The binder covered a mixed surface on maleylacetoacetate isomerase from Ditrysia: a loop rich in hydrophobic side chains, the end of a neighbouring helix, and several lysines and arginines around them. It was a 68-residue minibinder that met this surface with its second helix and the loop that followed.

Target sequence: MAENRAILYAFWLSSCSWRVRAALHLKGIPFEERSIDIVKTNQQQTEQFRAINPAQKVPALVIDNVTLVESMAIVQYLEDTRPEPALTPKTPVLRARMRELVEVVVSGIQPLQNNGLQSQFPTTEQYTKFTRYWTDRGLQTLEDLLQKSAGEYCVGDQITLADLCLVPQVYNAVGRHALDISKYPTVSRLYEKLLKEKVFKETHPKVIKSKM

Starting binder: SSEEEKLFKEALREFLDELNSSDSDSDSDSDSDSDSEDYYEFQFDFRFFLAKWNKKHGVNLLPFVVVI

Folding the sequences together gives this model.
């Protein structure tokens, strides 16, 4: 009873939420998911949610009596406090390869496709072209980097934080931007393989939606 | 453009035809009337379809929101 389960504030279609959800599943951490509708009712814009996350975005994770925000900060905290199973390679060069891939997604693609940017464009068409272009460009960068780092996973034969970023990003590239990823053979191979992994099947957006 | 709009409607029609011909012989036309989560799932599913449709037809239709 007095066990304080972690609370993940998330949305079923949120790429950043999926990264954290997958990390929690891989580490076997029990949690309650609380849905924040960021698309229809914009619950992230309430004062109640701003008190949880000043950036007014999902995910946010309540764990160990603290509230954590930003998906990579959250996942790094989980790596520091629940090191097994490791989602980060042991060797420094492989860690660097993992971080290059993570940064392309987290810093190079995700911010440029955020819904909050739409109001900064004169038309929906301009916004749509902008987000599609930079998402596609980022996938091209990922493809080139992955040709050097990939084995069974994004970095060698170990599932890492890079895989946790890749899958939601590619899902969005197809499911939000209608992009043809077949022109990126390494990205496509990894994505299709990873979707069959237990962690990604169990955390798939449609599975999460069905539990709501 | 009028040509892009016509192609978009054609893609949407094919998507809807595929939904109706699926083995899910469910009467689902009324299940989304009050649930906005089904609306967003529909948009995402259509865009997965549109990605394939664009490739098949050699076009690059933008993934605008389908108004239902």
């Amino acid at each position: 009873m007095a066990e304080n389960r972690a609370i993940l504030y998330a949305f079923w279609l949120s790429s950043c939420s999926w990264r954290v959800r997958a990390a929690l599943h891989l580490k076997g951490i029990p949690f309650e998911e609380r849905s924040i509708d960021i698309v229809k009712t914009n619950q992230q814009q309430t004062e109640q949610f701003r008190a949880i996350n000043p950036a007014q975005k999902v995910p946010a994770l309540v764990i160990d009596n603290v509230t954590l925000v930003e998906s990579m900060a959250i996942v790094q905290y989980l790596e520091d406090t629940r090191p097994e199973p490791a989602l980060t390679p042991k060797t420094p060069v492989l860690r660097a390869r993992m971080r290059e891939l993570v940064e392309v997604v987290v810093s190079g693609i995700q911010p440029l496709q955020n819904n909050g940017l739409q109001s900064q464009f004169p038309t929906t068409e301009q916004y749509t072209k902008f987000t599609r272009y930079w998402t596609d460009r980022g996938l091209q960068t990922l493809e080139d980097l992955l040709q050097k780092s990939a084995g069974e996973y994004c970095v060698g034969d170990q599932i890492t934080l890079a895989d946790l970023c890749l899958v939601p990003q590619v899902y969005n590239a197809v499911g939000r931007h209608a992009l043809d990823i077949s022109k990126y053979p390494t990205v496509s191979r990894l994505y299709e393989k990873l979707l069959k992994e237990k962690v990604f099947k169990e955390t798939h957006p449609k599975v999460i939606k069905s539990k709501m | 453009s009028s040509e892009e709009e016509k192609l978009f409607k054609e893609a949407l029609r094919e998507f809807l035809d595929e939904l109706n011909s699926s083995d899910s012989d469910s009467d689902s036309d009324s299940d989304s009337d009050s649930d906005s989560e089904d609306y967003y799932e529909f948009q995402f599913d259509f865009r997965f379809f549109l990605a394939k449709w664009n490739k098949k037809h050699g076009v690059n239709l933008l993934p605008f929101v389908v108004v239902i």

All structures and outcomes here were computed from predicted complexes, and none was measured. Each round mutated the template, meaning the best design so far.

## Round 1: E41W

The binder's E41 lay against the target's W12 and formed salt bridges with K206 and K209. In terms of predicted binding, E41W was a large step backward from the template. The variant could not be placed reliably on the target, probably because a bulky, neutral ring cannot pair with the lysines.

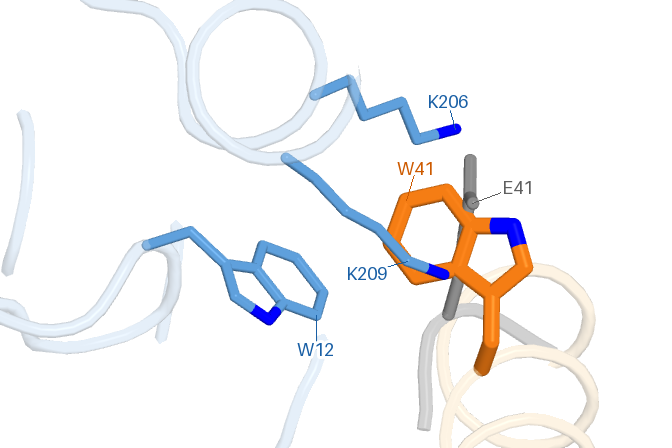
E41W beside the target's W12, K206 and K209, with the old side chain gray, the new one orange and target residues blue. Each close-up shows one of several predicted models, with close polar atoms joined by dashes; only those that persist from model to model count as bonds in the text.

## Round 2: S36K, Y40F, L62H

In the binder, S36 hydrogen-bonded to the target's K40, Y40 touched V39 and K40, and L62 rested on E125, T128, K129 and R132. With S36K, Y40F and L62H, modelled binding dropped. No dependable pose emerged. A lysine facing the target's K40 may have been repelled, but the three effects could not be separated.

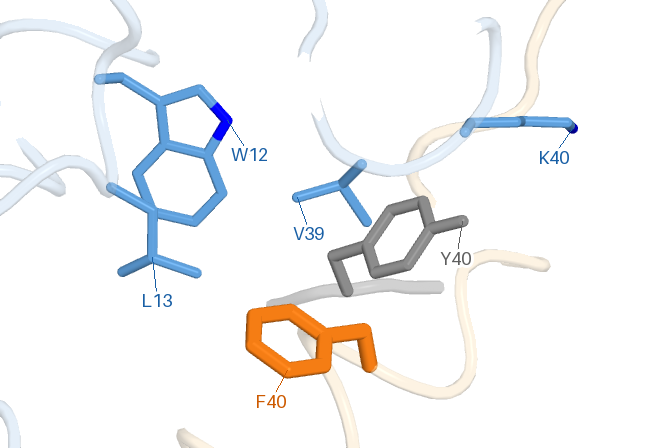
Y40F near the target's W12, L13, V39 and K40.

## Round 3: R47E, A51Y, L61V

The binder's R47 lay on the target's G175 and R176, A51 sat against A178, and L61 only grazed R132. Predicted binding strength for the R47E, A51Y, L61V variant was far lower than for the template. Its placement was uncertain. Crowding by tyrosine was one possible cause, though the charge reversal or the loop mutation could also have contributed.

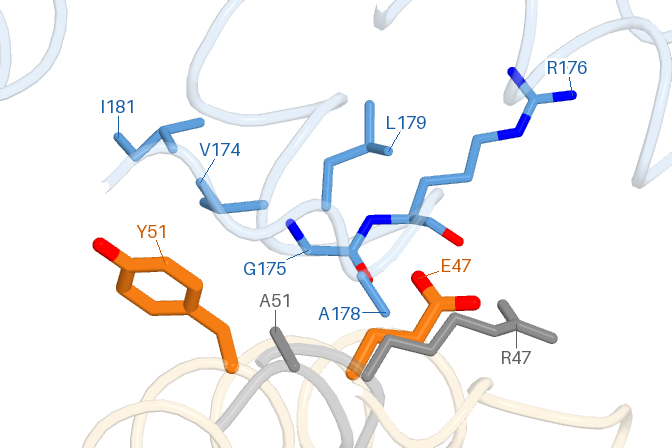
R47E and A51Y near the target's V174, G175, R176 and A178.

## Round 4: F48I

The binder's F48 covered the target's Y171, V174 and G175. In the prediction, F48I appeared to be neutral for binding, and the template was kept. Isoleucine reached the same residues, suggesting that an aromatic ring was not essential. The pose shifted, however: the binder's R47 gained hydrogen bonds to the target backbone, while D38 lost its salt bridge to the target's K209.

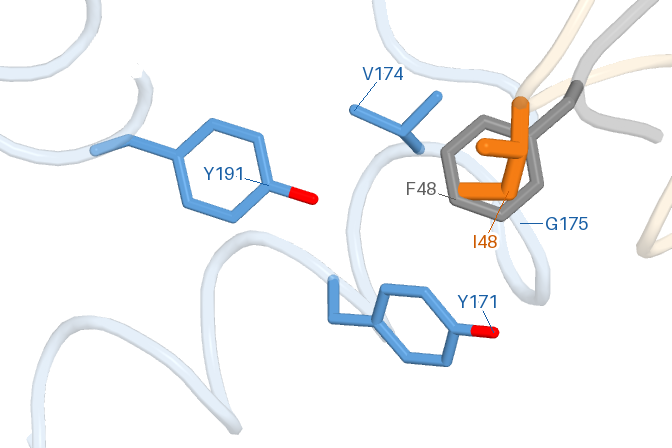
F48I beside the target's Y171, V174, G175 and Y191.

## Round 5: F48N

F48N replaced the same phenylalanine, over the target's Y171, V174 and G175, with a small polar side chain. This was a major setback for computed binding, and no convincing pose was found. Since isoleucine had been tolerated, the patch probably needed hydrophobic cover, which an amide supplies poorly.

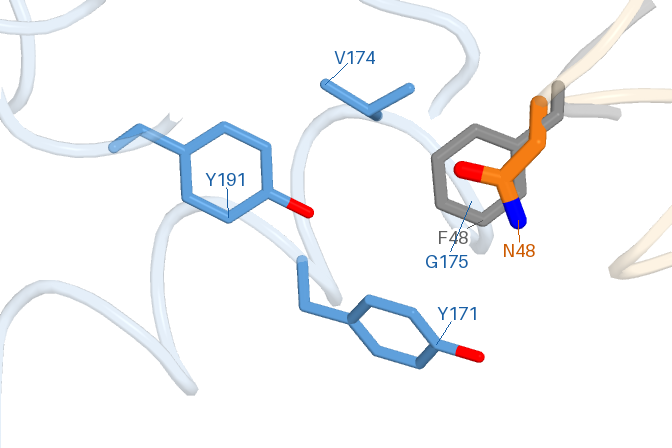
F48N beside the target's Y171, V174, G175 and Y191.

## Round 6: F44L, L50F, A51L

The binder's F44 nestled among the target's L13, Y171, N172, G175 and R176, while L50 and A51 both touched A178. Given F44L, L50F and A51L, predicted binding fell sharply. The complex could not be modelled with confidence. All three positions stayed hydrophobic, so shape probably mattered, although no single mutation could be blamed.

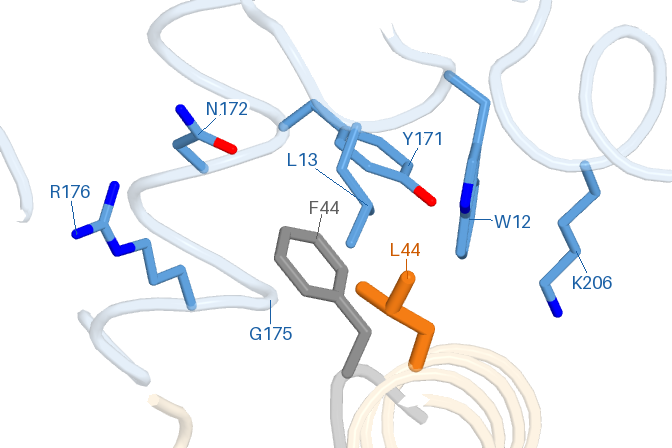
F44L among the target's L13, Y171, N172, G175 and R176.

## Round 7: Y40L

The binder's Y40 leaned on the target's V39 and K40. Modelled binding for the Y40L variant was stronger than for the template, so it became the new template. Leucine kept the target's V39 and exchanged K40 for F11 and W12. A compact, nonpolar side chain seemed to fit this hydrophobic loop better than tyrosine did.

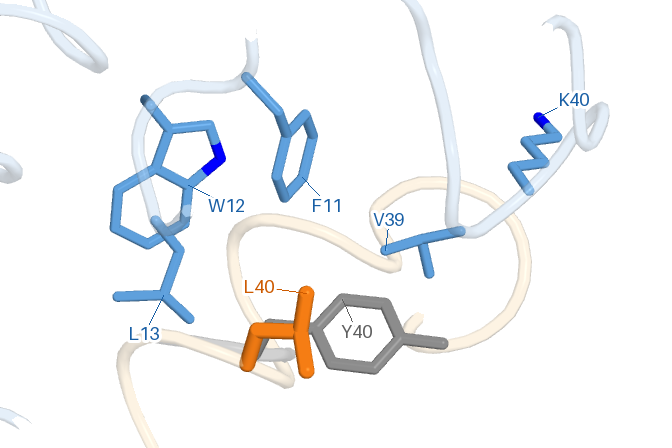
Y40L near the target's F11, W12, L13, V39 and K40.

## Round 8: E37D

In the new template, the binder's E37 touched the target's F11, W12, K209 and M212, and lay near a like charge, the target's D37. E37D appeared to boost predicted binding and was carried forward. Aspartate hydrogen-bonded to the target's W12 and still touched K209. Being shorter, it probably kept its charge farther from the target's aspartate, easing repulsion.

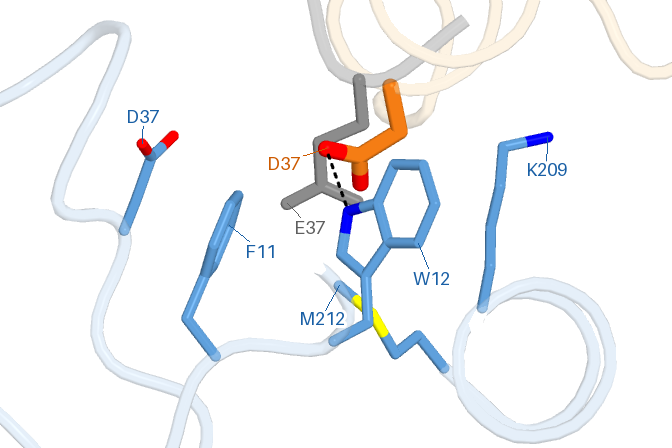
E37D near the target's F11, W12, D37, K209 and M212.

## Round 9: F44Y, R47N, A51F

The binder's F44 contacted the target's L13, Y171, G175 and R176, R47 lay on G175 and R176, and A51 met A178. For computed binding, F44Y, R47N and A51F together were a step backward.

Tyrosine added a hydrogen bond to the target's N172, asparagine made one to the G175 backbone, and phenylalanine reached V174 and D180 through S182. Meanwhile, the binder's L50 left the target's A178, and its K55 and N60 lost hydrogen bonds. These losses may have outweighed the gains.

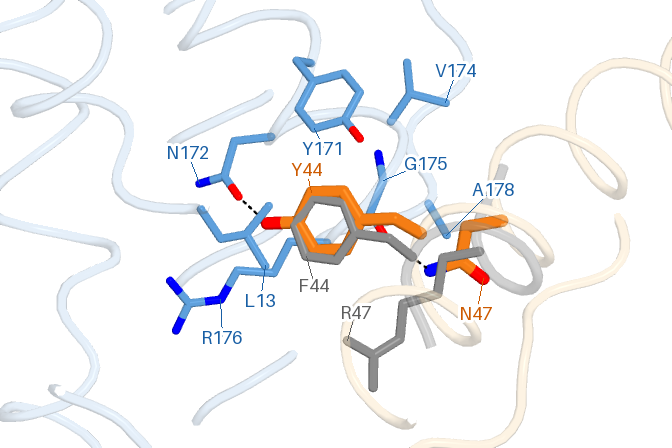
F44Y and R47N near the target's Y171, N172, G175, R176 and A178.

## Round 10: F44M, F48Q, L62R

The binder's F44 and F48 flanked the target's Y171 and G175, and L62 lay along the helix bearing K129 and R132. With F44M, F48Q and L62R, expected binding dropped steeply. The pose was unreliable. Glutamine echoed the polar substitution of round 5, but losing the ring at 44 or bringing arginine near positive charges could also have hurt.

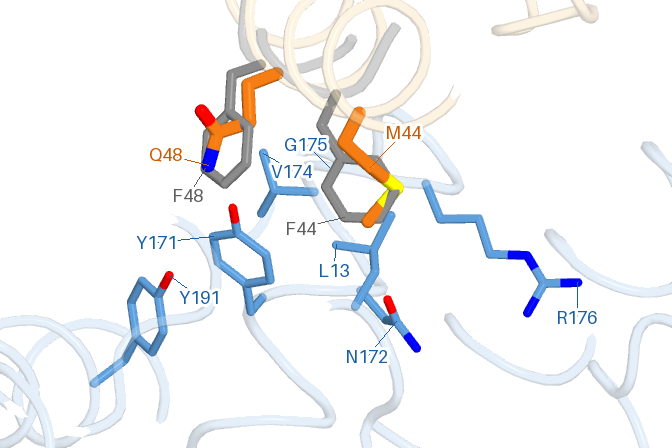
F44M and F48Q, laid onto the template's pose, near the target's L13, Y171, V174 and G175.

## Round 11: L40E, E41F, K55N

The binder's L40 touched the target's F11, W12, L13 and V39, E41 paired with K206 and K209, and K55 hydrogen-bonded to S182. Predicted binding for the L40E, E41F, K55N variant was much weaker than for the template. No trustworthy pose was obtained. Putting a charge against the hydrophobic loop and an aromatic ring against the lysines plausibly mismatched both sites.

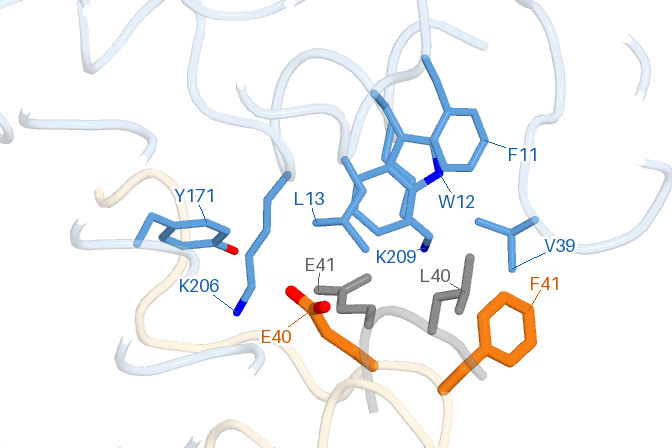
E41F and L40E, laid onto the template's pose, near the target's F11, W12, V39, K206 and K209.

## Round 12: V66I

The binder's V66, in the terminal loop, had no lasting contact with the target. V66I appeared to leave modelled binding unchanged and was not adopted. Isoleucine made no lasting contact either, so its extra carbon presumably had little to act on.

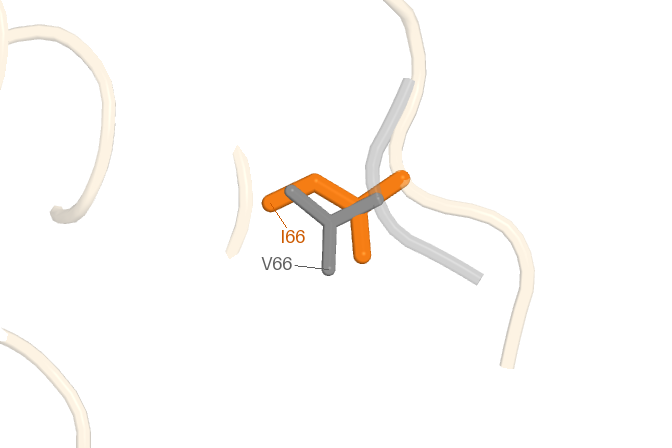
V66I, with no target residue close enough to draw.

## Round 13: A51H

The binder's A51 sat against the target's A178. In terms of predicted binding, A51H was a loss relative to the template. Histidine touched the target's V174 and hydrogen-bonded to D180 and the I181 backbone. Yet, as in round 9, the binder's L50 lost the target's A178, and N60 lost its bond to R132. A larger side chain here seemed to unseat neighbouring contacts.

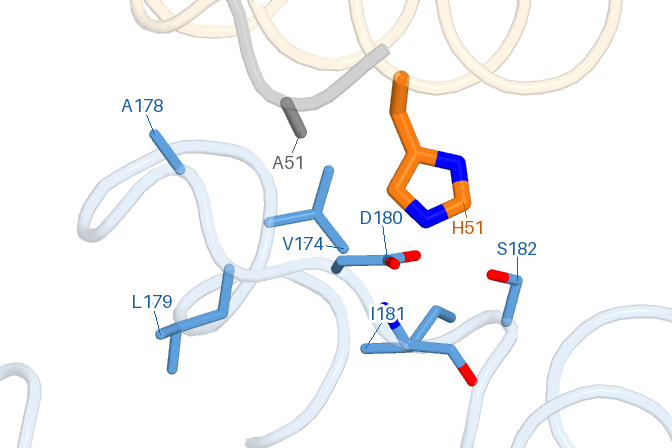
A51H near the target's V174, A178, D180 and I181.

## Round 14: L12K

The binder's L12, in its first helix, made no persistent contact with the target. Given L12K, computed binding declined. Lysine also stayed clear of the target, while the binder's F64 lost touch with the target's E125. The contacts did little to explain this, though a new charge may have disturbed the binder's own packing.

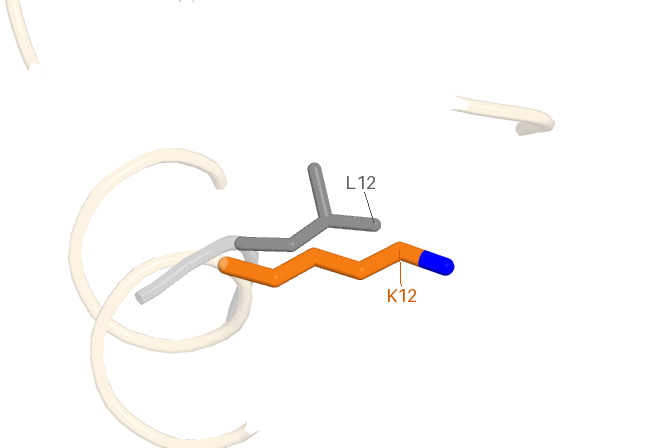
The binder's L12K, with no target residue close enough to draw.

## Round 15: S28F, R47H, K55R

The binder's S28 had no regular partner on the target, R47 lay on the target's G175 and R176, and K55 hydrogen-bonded to S182. Predicted binding strength for the S28F, R47H, K55R variant was higher than for the template, and all three mutations were carried forward.

Histidine hydrogen-bonded to the backbone of the target's G175 and R176, arginine formed a salt bridge with D180, and phenylalanine stayed off the interface. The binder's tail also settled in, with V65, V66 and I68 meeting the target's T124, R176 and L13, respectively. Any of these changes could have helped.

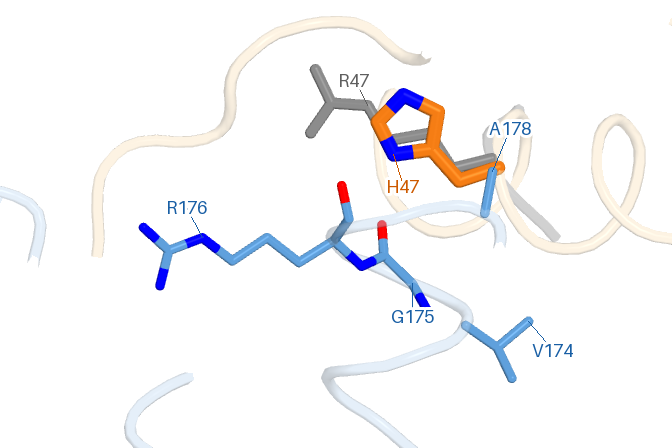
R47H beside the target's V174, G175, R176 and A178.

## Round 16: L50V

The binder's L50 rested on the target's A178. L50V appeared to compromise modelled binding severely. Valine still touched that alanine, and the binder's L62 lost the target's E125, which hardly explained so large a fall. Valine's shorter reach or lower helix propensity may have contributed.

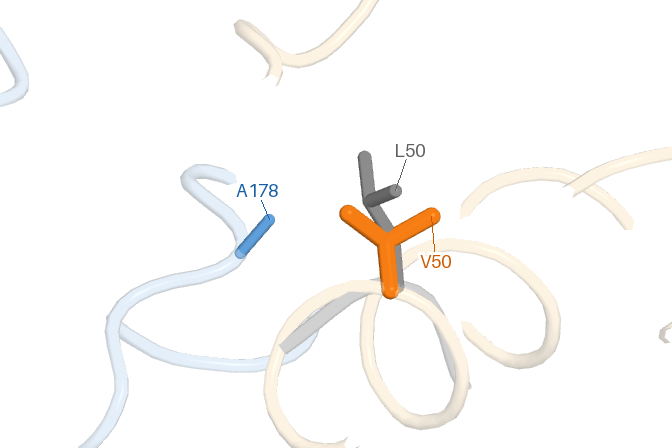
L50V beside the target's A178.

## What the target wanted

The best design came from round 15. It carried S28F, E37D, Y40L, R47H and K55R, and had a confidently modelled interface and far better predicted binding than the start.

Final binder: SSEEEKLFKEALREFLDELNSSDSDSDFDSDSDSDSDDYLEFQFDFHFFLAKWNRKHGVNLLPFVVVI

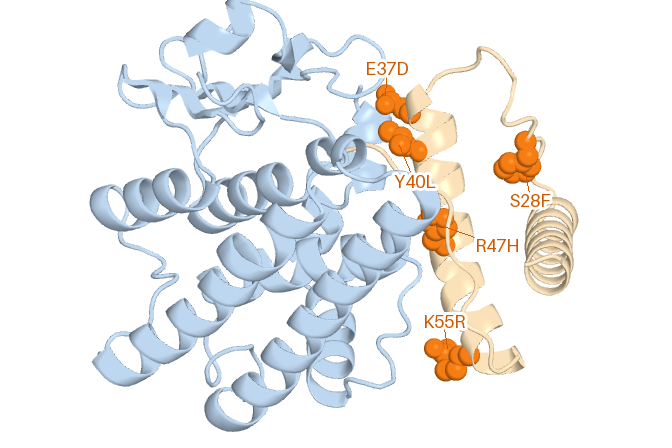
The final complex, with the target pale blue, the binder pale orange and side chains that differ from the start as orange spheres.

The predictions favored a hydrophobic centre on the binder's second helix: leucine at 40 against the target's F11, W12, L13 and V39, phenylalanine at 44 by Y171, and phenylalanine or isoleucine at 48 over V174 and G175. Beside the target's A178, they favored leucine at binder position 50 and a small alanine at 51.

Around that centre, the best model placed a short aspartate at binder position 37 by the target's W12, and acids at 38, 41 and 45 opposite K206 and K209. The binder's H47 bonded to the target backbone and its R55 paired with the target's D180, though neither was tested alone. Its L62, P63 and hydrophobic tail extended the interface.

The predictions argued against aromatic residues at binder position 41, polar ones at 48, valine at 50, bulk at 51 and lysine at 12. Extra hydrogen bonds did not ensure better predicted binding when established contacts were lost along the way.